# Redesigning a minibinder against microsporidian PSF1

The target is PSF1 from Microsporidia, a subunit of the GINS DNA replication complex.

Target sequence, possibly a single domain: MLFGEAGLCLLEDLRSDVLRPYRRLEIKAIEGENEHLDARMEEIKQLAGSGISEELSVNYVMMKYFKERNERILRSYKFHRSAALFDSFFSKKKTVGMLSHEEEEHAEKYSNMLREYLEPFKHIDFTVQAPPVQFFVQVITLRDCGVVMDEGDLIELKKDRIYFMKKNAIVHLIDSGFVRII

Starting minibinder, 94 residues: RRRRRRRRRALEIAVKFLKDLKKLDERFFDNGDDDDIDILEQLKFYDKMFNFFLEFFNNGPSDGLFDVFDFLEDFEDFDFDDFDRDELERFLRR

A model of the two together, with the target as the first chain:
């Protein structure tokens, strides 16, 4: 059994802003990989008794990491799908044949919730209208902010420095108060 | 003693591989929309390495017919710091 192929398929979908058909088979394959890894890790624990060889320890760590990696892939995929579904809802894009049954239920519940919430304001259009515009801003860092990605470049943001960069890259820092637009 | 030294060397190689895979995963997940298309190809290559190590450790040595640590000792000549996907892929096909 080859591990990792299903996960790579999900990782490829994570890089797309376009909602793609739900990868039901790949998700089940990843879950099957983790069940297999759990069984093998449990066998190693039972073989180890009160002491574990270096070989078993390395094998256990590799399996544990891969299982955690698979879980991260699944969580990232679910989050990405939810965000893409949410965006498609406001952009009125069709999702026919692309959703799991769970996603269809969530979309229906969300649509119903929005309709009830917006009923007092039904004369106001809340559809998203923001254009895809990349704004550069000049900012000053108020504290060390670590490393951020700006157009594929890793930029270390040190305290009390002035940077000129895309607003998208640092919106979370602006909201947190770590960075101030000047 | 020689067998023990080879076992330790093989384990060091496996640990270094795992560290490198972890770095690559974090580049993918923590840096967001990475414009480096090569990162998915690198992840694909490292998944092949993982399957090799997984098969290697899971099958274990059978009655002296296959010496796992002799195979891992051949990795000693491979420089993971100077990554060459074609060379590593040829190595893994043997």
């Amino acid at each position: 059994m080859l591990f990792g192929e299903a996960g790579l398929c999900l990782l490829e979908d994570l890089r797309s802003d376009v909602l793609r058909p739900y990868r039901r088979l790949e998700i089940k394959a990843i879950e099957g990989e983790n069940e297999h890894l759990d069984a093998r890790m449990e066998e190693i624990k039972q073989l180890a008794g009160s002491g574990i060889s270096e070989e078993l320890s390395v094998n256990y760590v590799m399996m544990k990491y891969f299982k955690e990696r698979n879980e991260r892939i699944l969580r990232s995929y679910k989050f990405h799908r939810s965000a893409a579904l949410f965006d498609s809802f406001f952009s009125k894009k069709k999702t026919v044949g692309m959703l799991s049954h769970e996603e269809e239920e969530h979309a229906e519940k969300y649509s119903n919730m929005l309709r009830e919430y917006l009923e007092p304001f039904k004369h106001i259009d809340f559809t998203v209208q923001a254009p895809p515009v990349q704004f550069f801003v000049q900012v000053i860092t108020l504290r060390d902010c670590g490393v951020v990605m700006d157009e594929g470049d890793l930029i270390e943001l040190k305290k009390d420095r002035i940077y000129f960069m895309k607003k998208n890259a640092i919106v979370h820092l602006i909201d947190s108060g770590f960075v101030r637009i000047i | 003693r020689r067998r023990r030294r080879r076992r330790r060397r093989a384990l060091e190689i496996a640990v270094k591989f795992l560290k490198d895979l972890k770095k690559l995963d974090e580049r993918f997940f923590d840096n967001g929309d990475d414009d480096d298309i090569d990162i998915l190809e690198q992840l694909k290559f490292y998944d092949k390495m993982f399957n090799f190590f997984l098969e290697f450790f899971n099958n274990g040595p059978s009655d002296g017919l296959f010496d796992v640590f002799d195979f891992l000792e051949d990795f000693e000549d491979f420089d993971f710091d100077d990554f060459d996907r074609d060379e590593l892929e040829r190595f893994l096909r043997r």

The site is largely helical. It includes the target's nonpolar F3, L8, L11, V58, M62, Y65 and F66, along with its charged R15, R40, E54, E55, R69 and R72. All structures and binding effects described here come from computation, not measurement. Each trial is compared with the incumbent, the best design so far.

## Trial 1: D30F

D30F is predicted to diminish binding. In the binder's first helix, D30 forms a salt bridge with target R72, whereas phenylalanine finds no stable partner. The lost charge pair probably outweighs new contacts elsewhere, between binder R85 and target E54 and between binder F91 and target Y65.

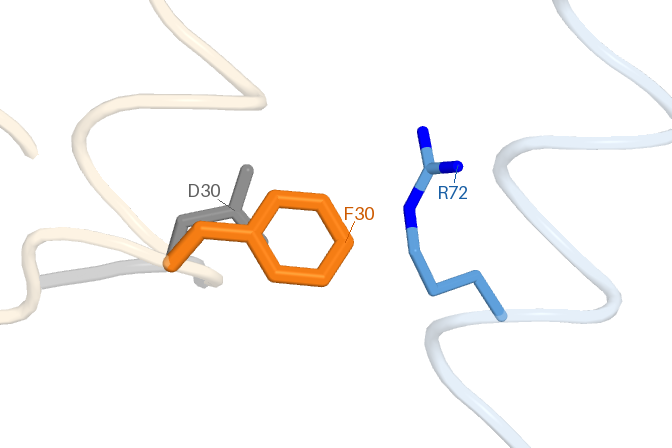
D30F beside target R72, with the old side chain gray, the new one orange and target residues blue. Dashes in these pictures mark polar contacts in a single prediction; the text counts only contacts that most of the models share.

## Trial 2: F29N

With F29N, computed binding goes down sharply. The binder's neighboring F29 rests against target L11, R72, I73 and S76. The variant cannot be placed reliably, suggesting that a small polar amide is a poor replacement for the ring on this partly hydrophobic patch.

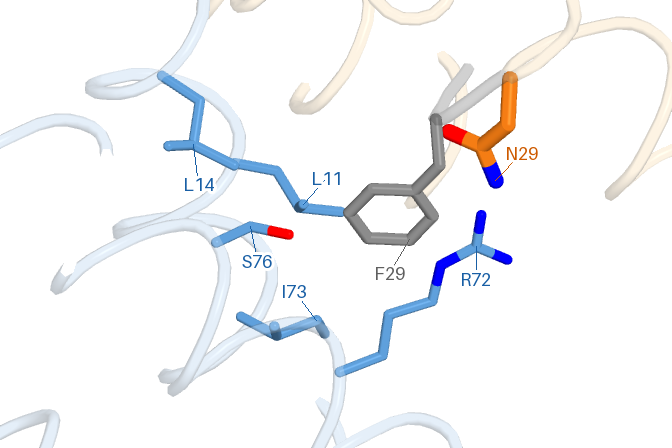
F29N, overlaid on the earlier pose, with target L11, L14, R72, I73 and S76.

## Trial 3: F50Y

F50Y scores far below the incumbent. In the binder's second helix, F50 nestles among target F3, M62 and F66. Tyrosine adds only a hydroxyl, yet the binding mode becomes uncertain. This nonpolar pocket may offer that group neither room nor a hydrogen-bond partner.

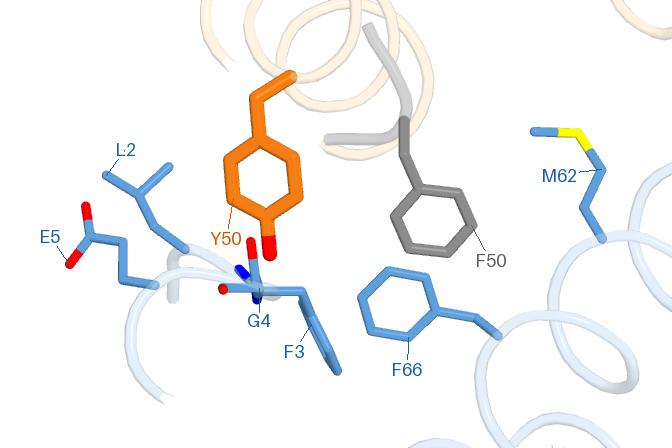
F50Y, overlaid on the earlier pose, near target F3, M62 and F66.

## Trial 4: L11Y, F29M, D36L, I37W

Together, L11Y, F29M, D36L and I37W are predicted to bind much worse. In the incumbent, binder L11 in the first helix touches target E54, E55 and V58, while D36 grazes target R15 and I37 has no lasting contact. Losing the binder's F29 ring again is a plausible cause, but without a dependable pose or separate tests, no substitution can be singled out.

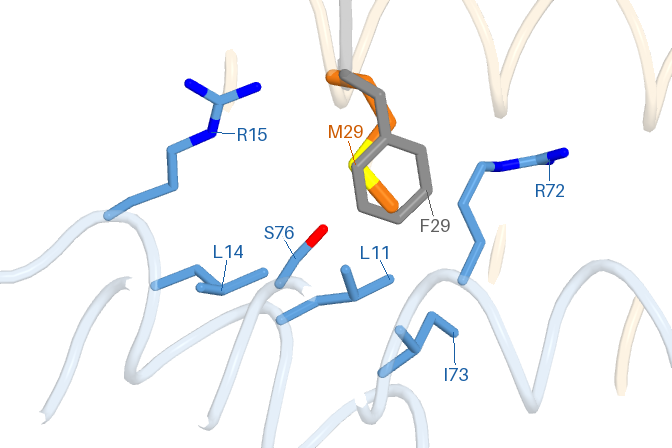
F29M with target L11, R72, I73, S76 and nearby residues.

## Trial 5: L21F, D35W, D36E, F50Y

Computed binding drops steeply with L21F, D35W, D36E and F50Y. Binder L21 normally lies against target Y65, and the two loop aspartates make little or no contact. No convincing pose emerges. F50Y has that effect alone, so little can be learned about its companions.

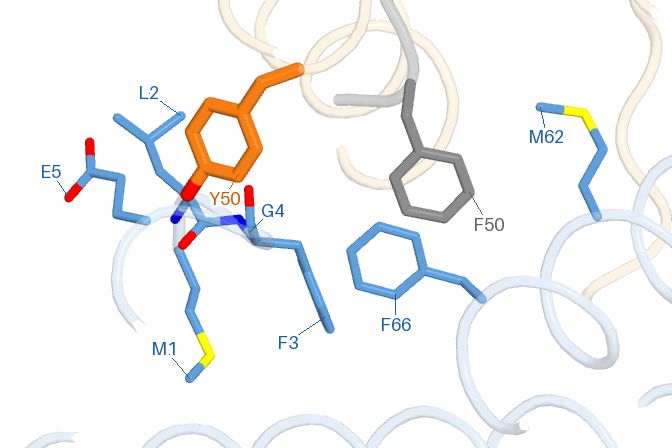
F50Y, overlaid on the earlier pose, amid target residues including F3, M62 and F66.

## Trial 6: L54I

L54I is predicted to diminish binding greatly. Binder L54, a helical turn beyond F50, contacts target F3 and M63, but its isomer yields no trustworthy pose. Isoleucine is similarly hydrophobic and branches closer to the backbone, so shape probably matters here.

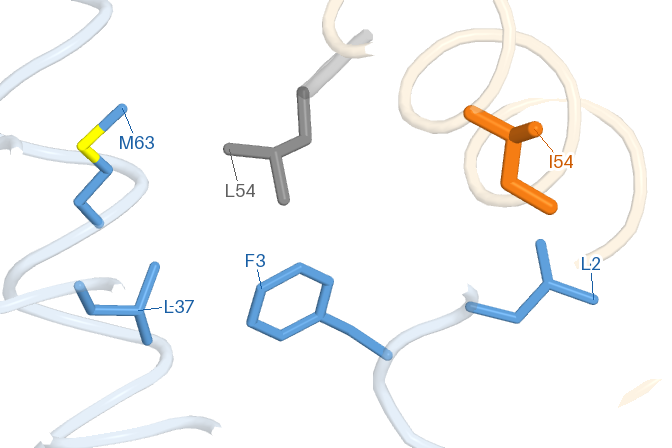
L54I, overlaid on the earlier pose, with target L2, F3, L37 and M63.

## Trial 7: F50E, N51I

The pair F50E and N51I scores far below the incumbent and leaves the pose unresolved. Glutamate would put a charge in the nonpolar pocket. Binder N51 touches target L2 and F3 and hydrogen-bonds to the latter's backbone, which an isoleucine side chain cannot do. Either change could be responsible.

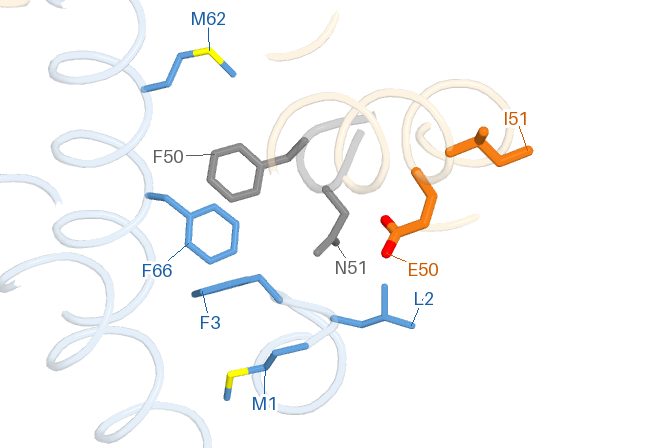
F50E and N51I, overlaid on the earlier pose, near target L2, F3, M62 and F66.

## Trial 8: L18I, L40M

L18I with L40M is predicted to boost binding, and this design becomes the incumbent. In the first helix, I18 keeps leucine's contact with target M62 but gives up target Y65. In the second, M40 meets the same target L11, E12 and R15 as before. Binder F28 also reaches target L14, while binder D47 loses its salt bridge to target R69. Flexible methionine may fit better, but the contacts do not clearly explain the gain.

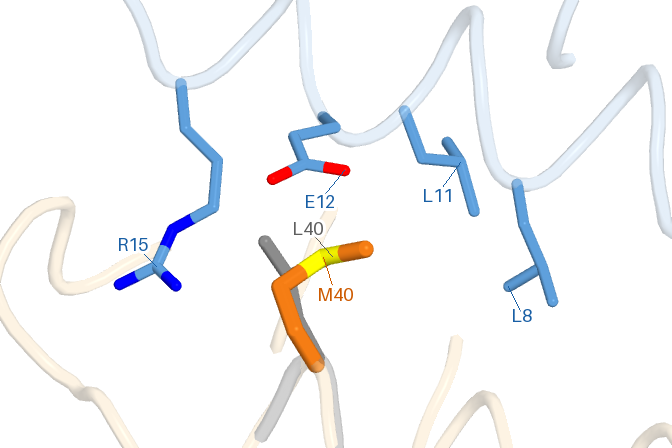
L40M with target L8, L11, E12 and R15.

## Trial 9: N58D

Computed binding goes up with N58D, which is carried forward. Late in the binder's second helix, a hydrogen bond to target R40 becomes a salt bridge. Aspartate adds a complementary charge at nearly the same size, probably outweighing the loss of a backbone hydrogen bond between binder D34 and target R15.

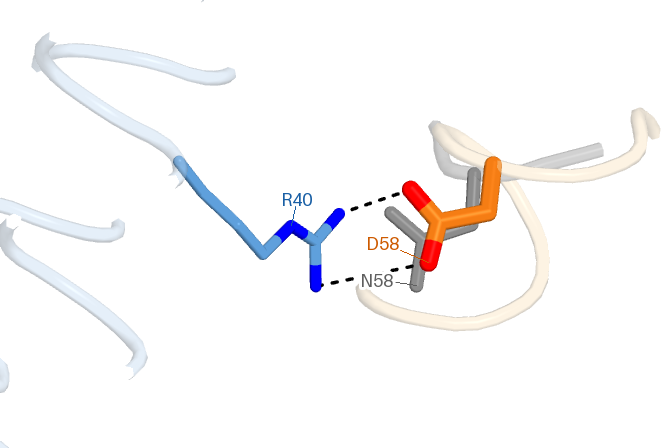
N58D beside target R40.

## Trial 10: D34W, L54E, F56R, L92K

The variant carrying D34W, L54E, F56R and L92K is predicted to bind far worse. Binder position 54 trades contact with target F3 for a salt bridge to target R40, the pose moves, and binder D47 leaves target G4. The other substituted positions make little or no contact before or after. The new charge pair may be a poor exchange for nonpolar packing, though its effect is not isolated.

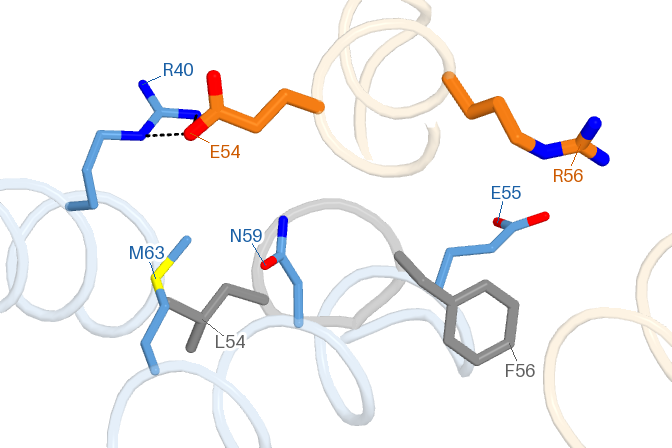
L54E and F56R near target R40, E55, N59 and M63, with the old binder overlaid on the new pose.

## Trial 11: V15K, F57I

V15K and F57I together send computed binding down sharply. Binder V15 only brushes target V58, whereas K15 lies against it and pairs with target E54. Binder I57 retains the ring's contact with target N59 and adds target M63. However, the binder repositions and its E26 loses a salt bridge to target R72, so local gains may come at the expense of overall fit.

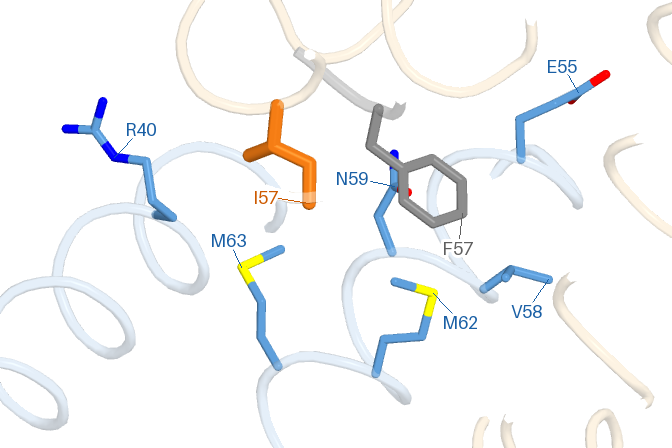
F57I among target residues including V58, N59, M62 and M63.

## Trial 12: L11T

L11T scores far below the incumbent. The shorter, more polar side chain still touches target E54 and V58 but no longer reaches target E55, and binder D47 loses contact with target G4. Reduced packing may contribute in this sequence context, although these small changes hardly explain so large a drop.

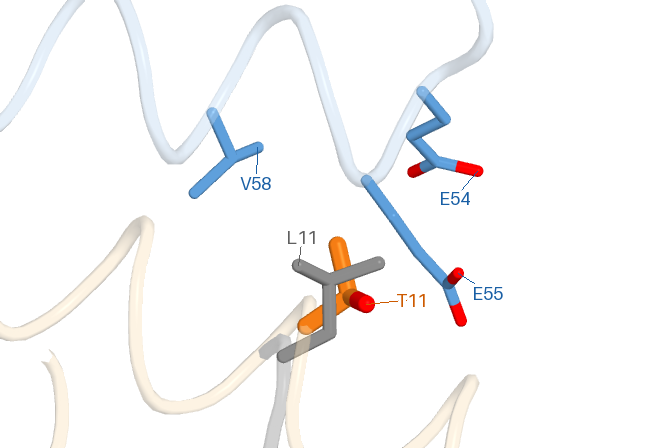
L11T with target E54, E55 and V58.

## Trial 13: F17L, L54M, F57Y, F83D

The combination F17L, L54M, F57Y and F83D is predicted to diminish binding. Binder M54 adds target L37 and M63 to its contacts, Y57 adds target R40, I44 and M63, and position 83 stays out of contact. In the first helix, though, L17 loses the ring's contacts with target M62 and F66, and binder L21 also leaves target F66. Losses on this hydrophobic patch may outweigh the gains.

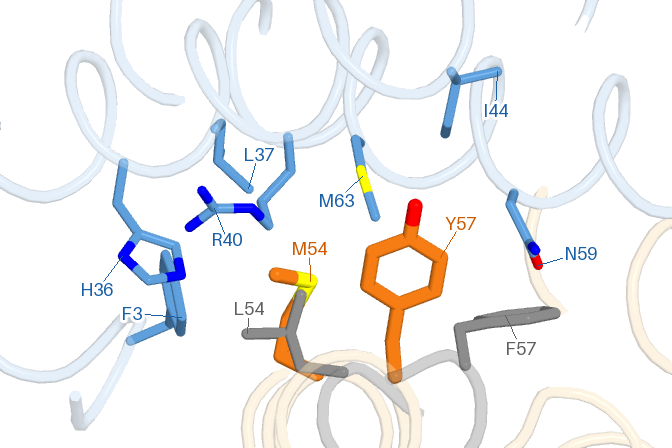
F57Y and L54M near target F3, L37, R40, I44, N59 and M63.

## Trial 14: D25R, F28W, D47G, E89L

With D25R, F28W, D47G and E89L, computed binding falls a long way, and no pose is credible. Binder D25 normally hydrogen-bonds to target Y65 and pairs with target R69, which arginine would likely repel. Tryptophan may crowd the binder F28 site at target L11, L14 and R15. Glycine removes the side chain facing target G4 and L8 and may loosen the helix. Binder E89 has no persistent contact. These effects cannot be separated.

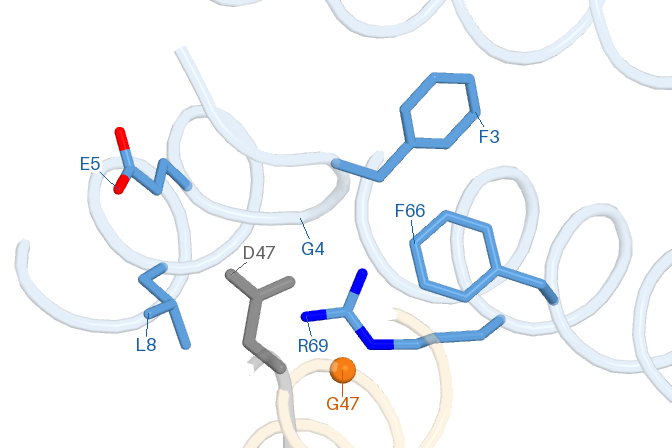
D47G near target G4, L8, R69 and neighboring residues.

## Trial 15: F50W

F50W is predicted to bind much worse. The incumbent's F50 fits among target F3, L37, M62 and F66, while the tryptophan variant has no well-defined pose. Together with the tyrosine result, this suggests a pocket that tolerates little added bulk or polarity.

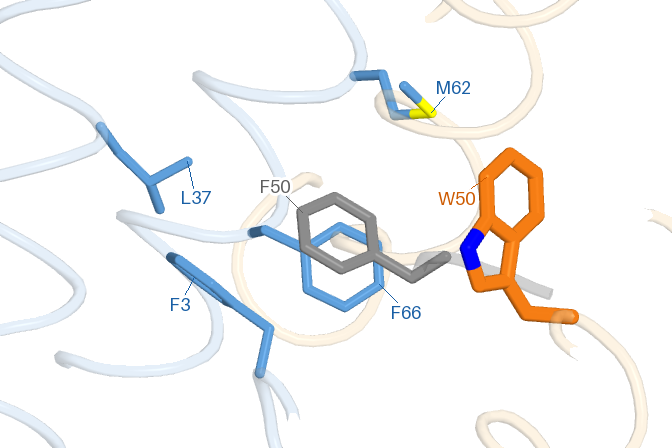
F50W, overlaid on the earlier pose, with target F3, L37, M62 and F66.

## Trial 16: L11T, D34P, D47V, F91L

The set L11T, D34P, D47V and F91L scores above the incumbent and replaces it. Where binder D34 only skims target R15, P34 hydrogen-bonds to it through the backbone, perhaps because proline stiffens the loop. Binder V47 keeps aspartate's contacts with target G4 and L8 using a nonpolar side chain. Position 91 stays out of contact, and binder L21 leaves target F66.

Binder T11 again misses target E55. Since L11T alone sharply lowers computed binding, its companions apparently compensate, though none can be credited individually.

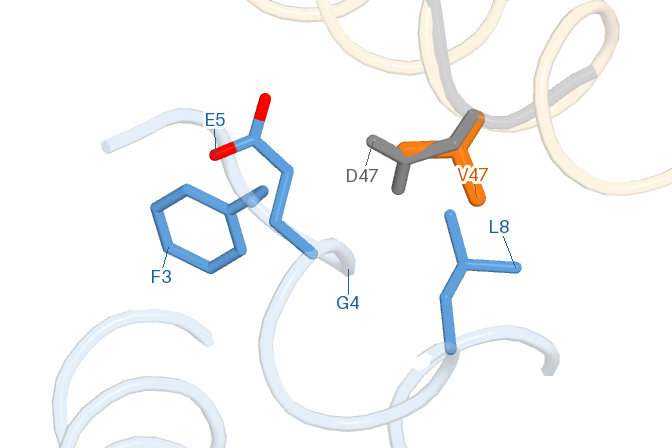
D47V with target F3, G4, E5 and L8.

## What the target wants

The best design comes from trial 16 and carries L11T, L18I, D34P, L40M, D47V, N58D and F91L. It has a confidently modelled interface and is predicted to bind far better than the start.

Final sequence: RRRRRRRRRATEIAVKFIKDLKKLDERFFDNGDPDDIDIMEQLKFYVKMFNFFLEFFDNGPSDGLFDVFDFLEDFEDFDFDDFDRDELERLLRR

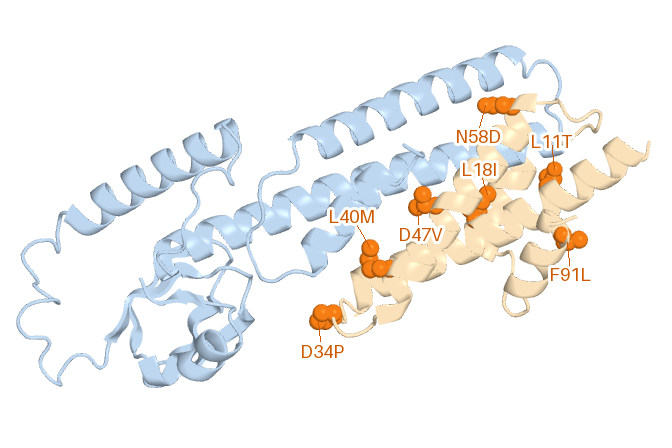
The final complex, with the target pale blue, the binder pale orange and side chains that differ from the start as orange spheres.

The predictions favor closely fitted nonpolar side chains on the binder's first two helices: F50 against target F3, M62 and F66, L54 against target F3 and M63, and F29 against target L11, R72 and I73. Binder I18, M40 and V47 extend this surface, and P34 shapes the loop near target R15, although these four are supported only in combinations.

Around that core, the predictions favor acidic side chains near the target's arginines, most clearly at binder positions 58 and 30. Binder D25 and E26 also pair with target R69 and R72, while binder N51 hydrogen-bonds to the target backbone.

The changes to avoid, on this computed evidence, are larger or more polar rings at binder position 50, isoleucine at 54, asparagine at 29, phenylalanine at 30, and threonine at 11 on its own. Extra contacts are not enough to raise predicted binding, and seem to help only when the overall fit is preserved.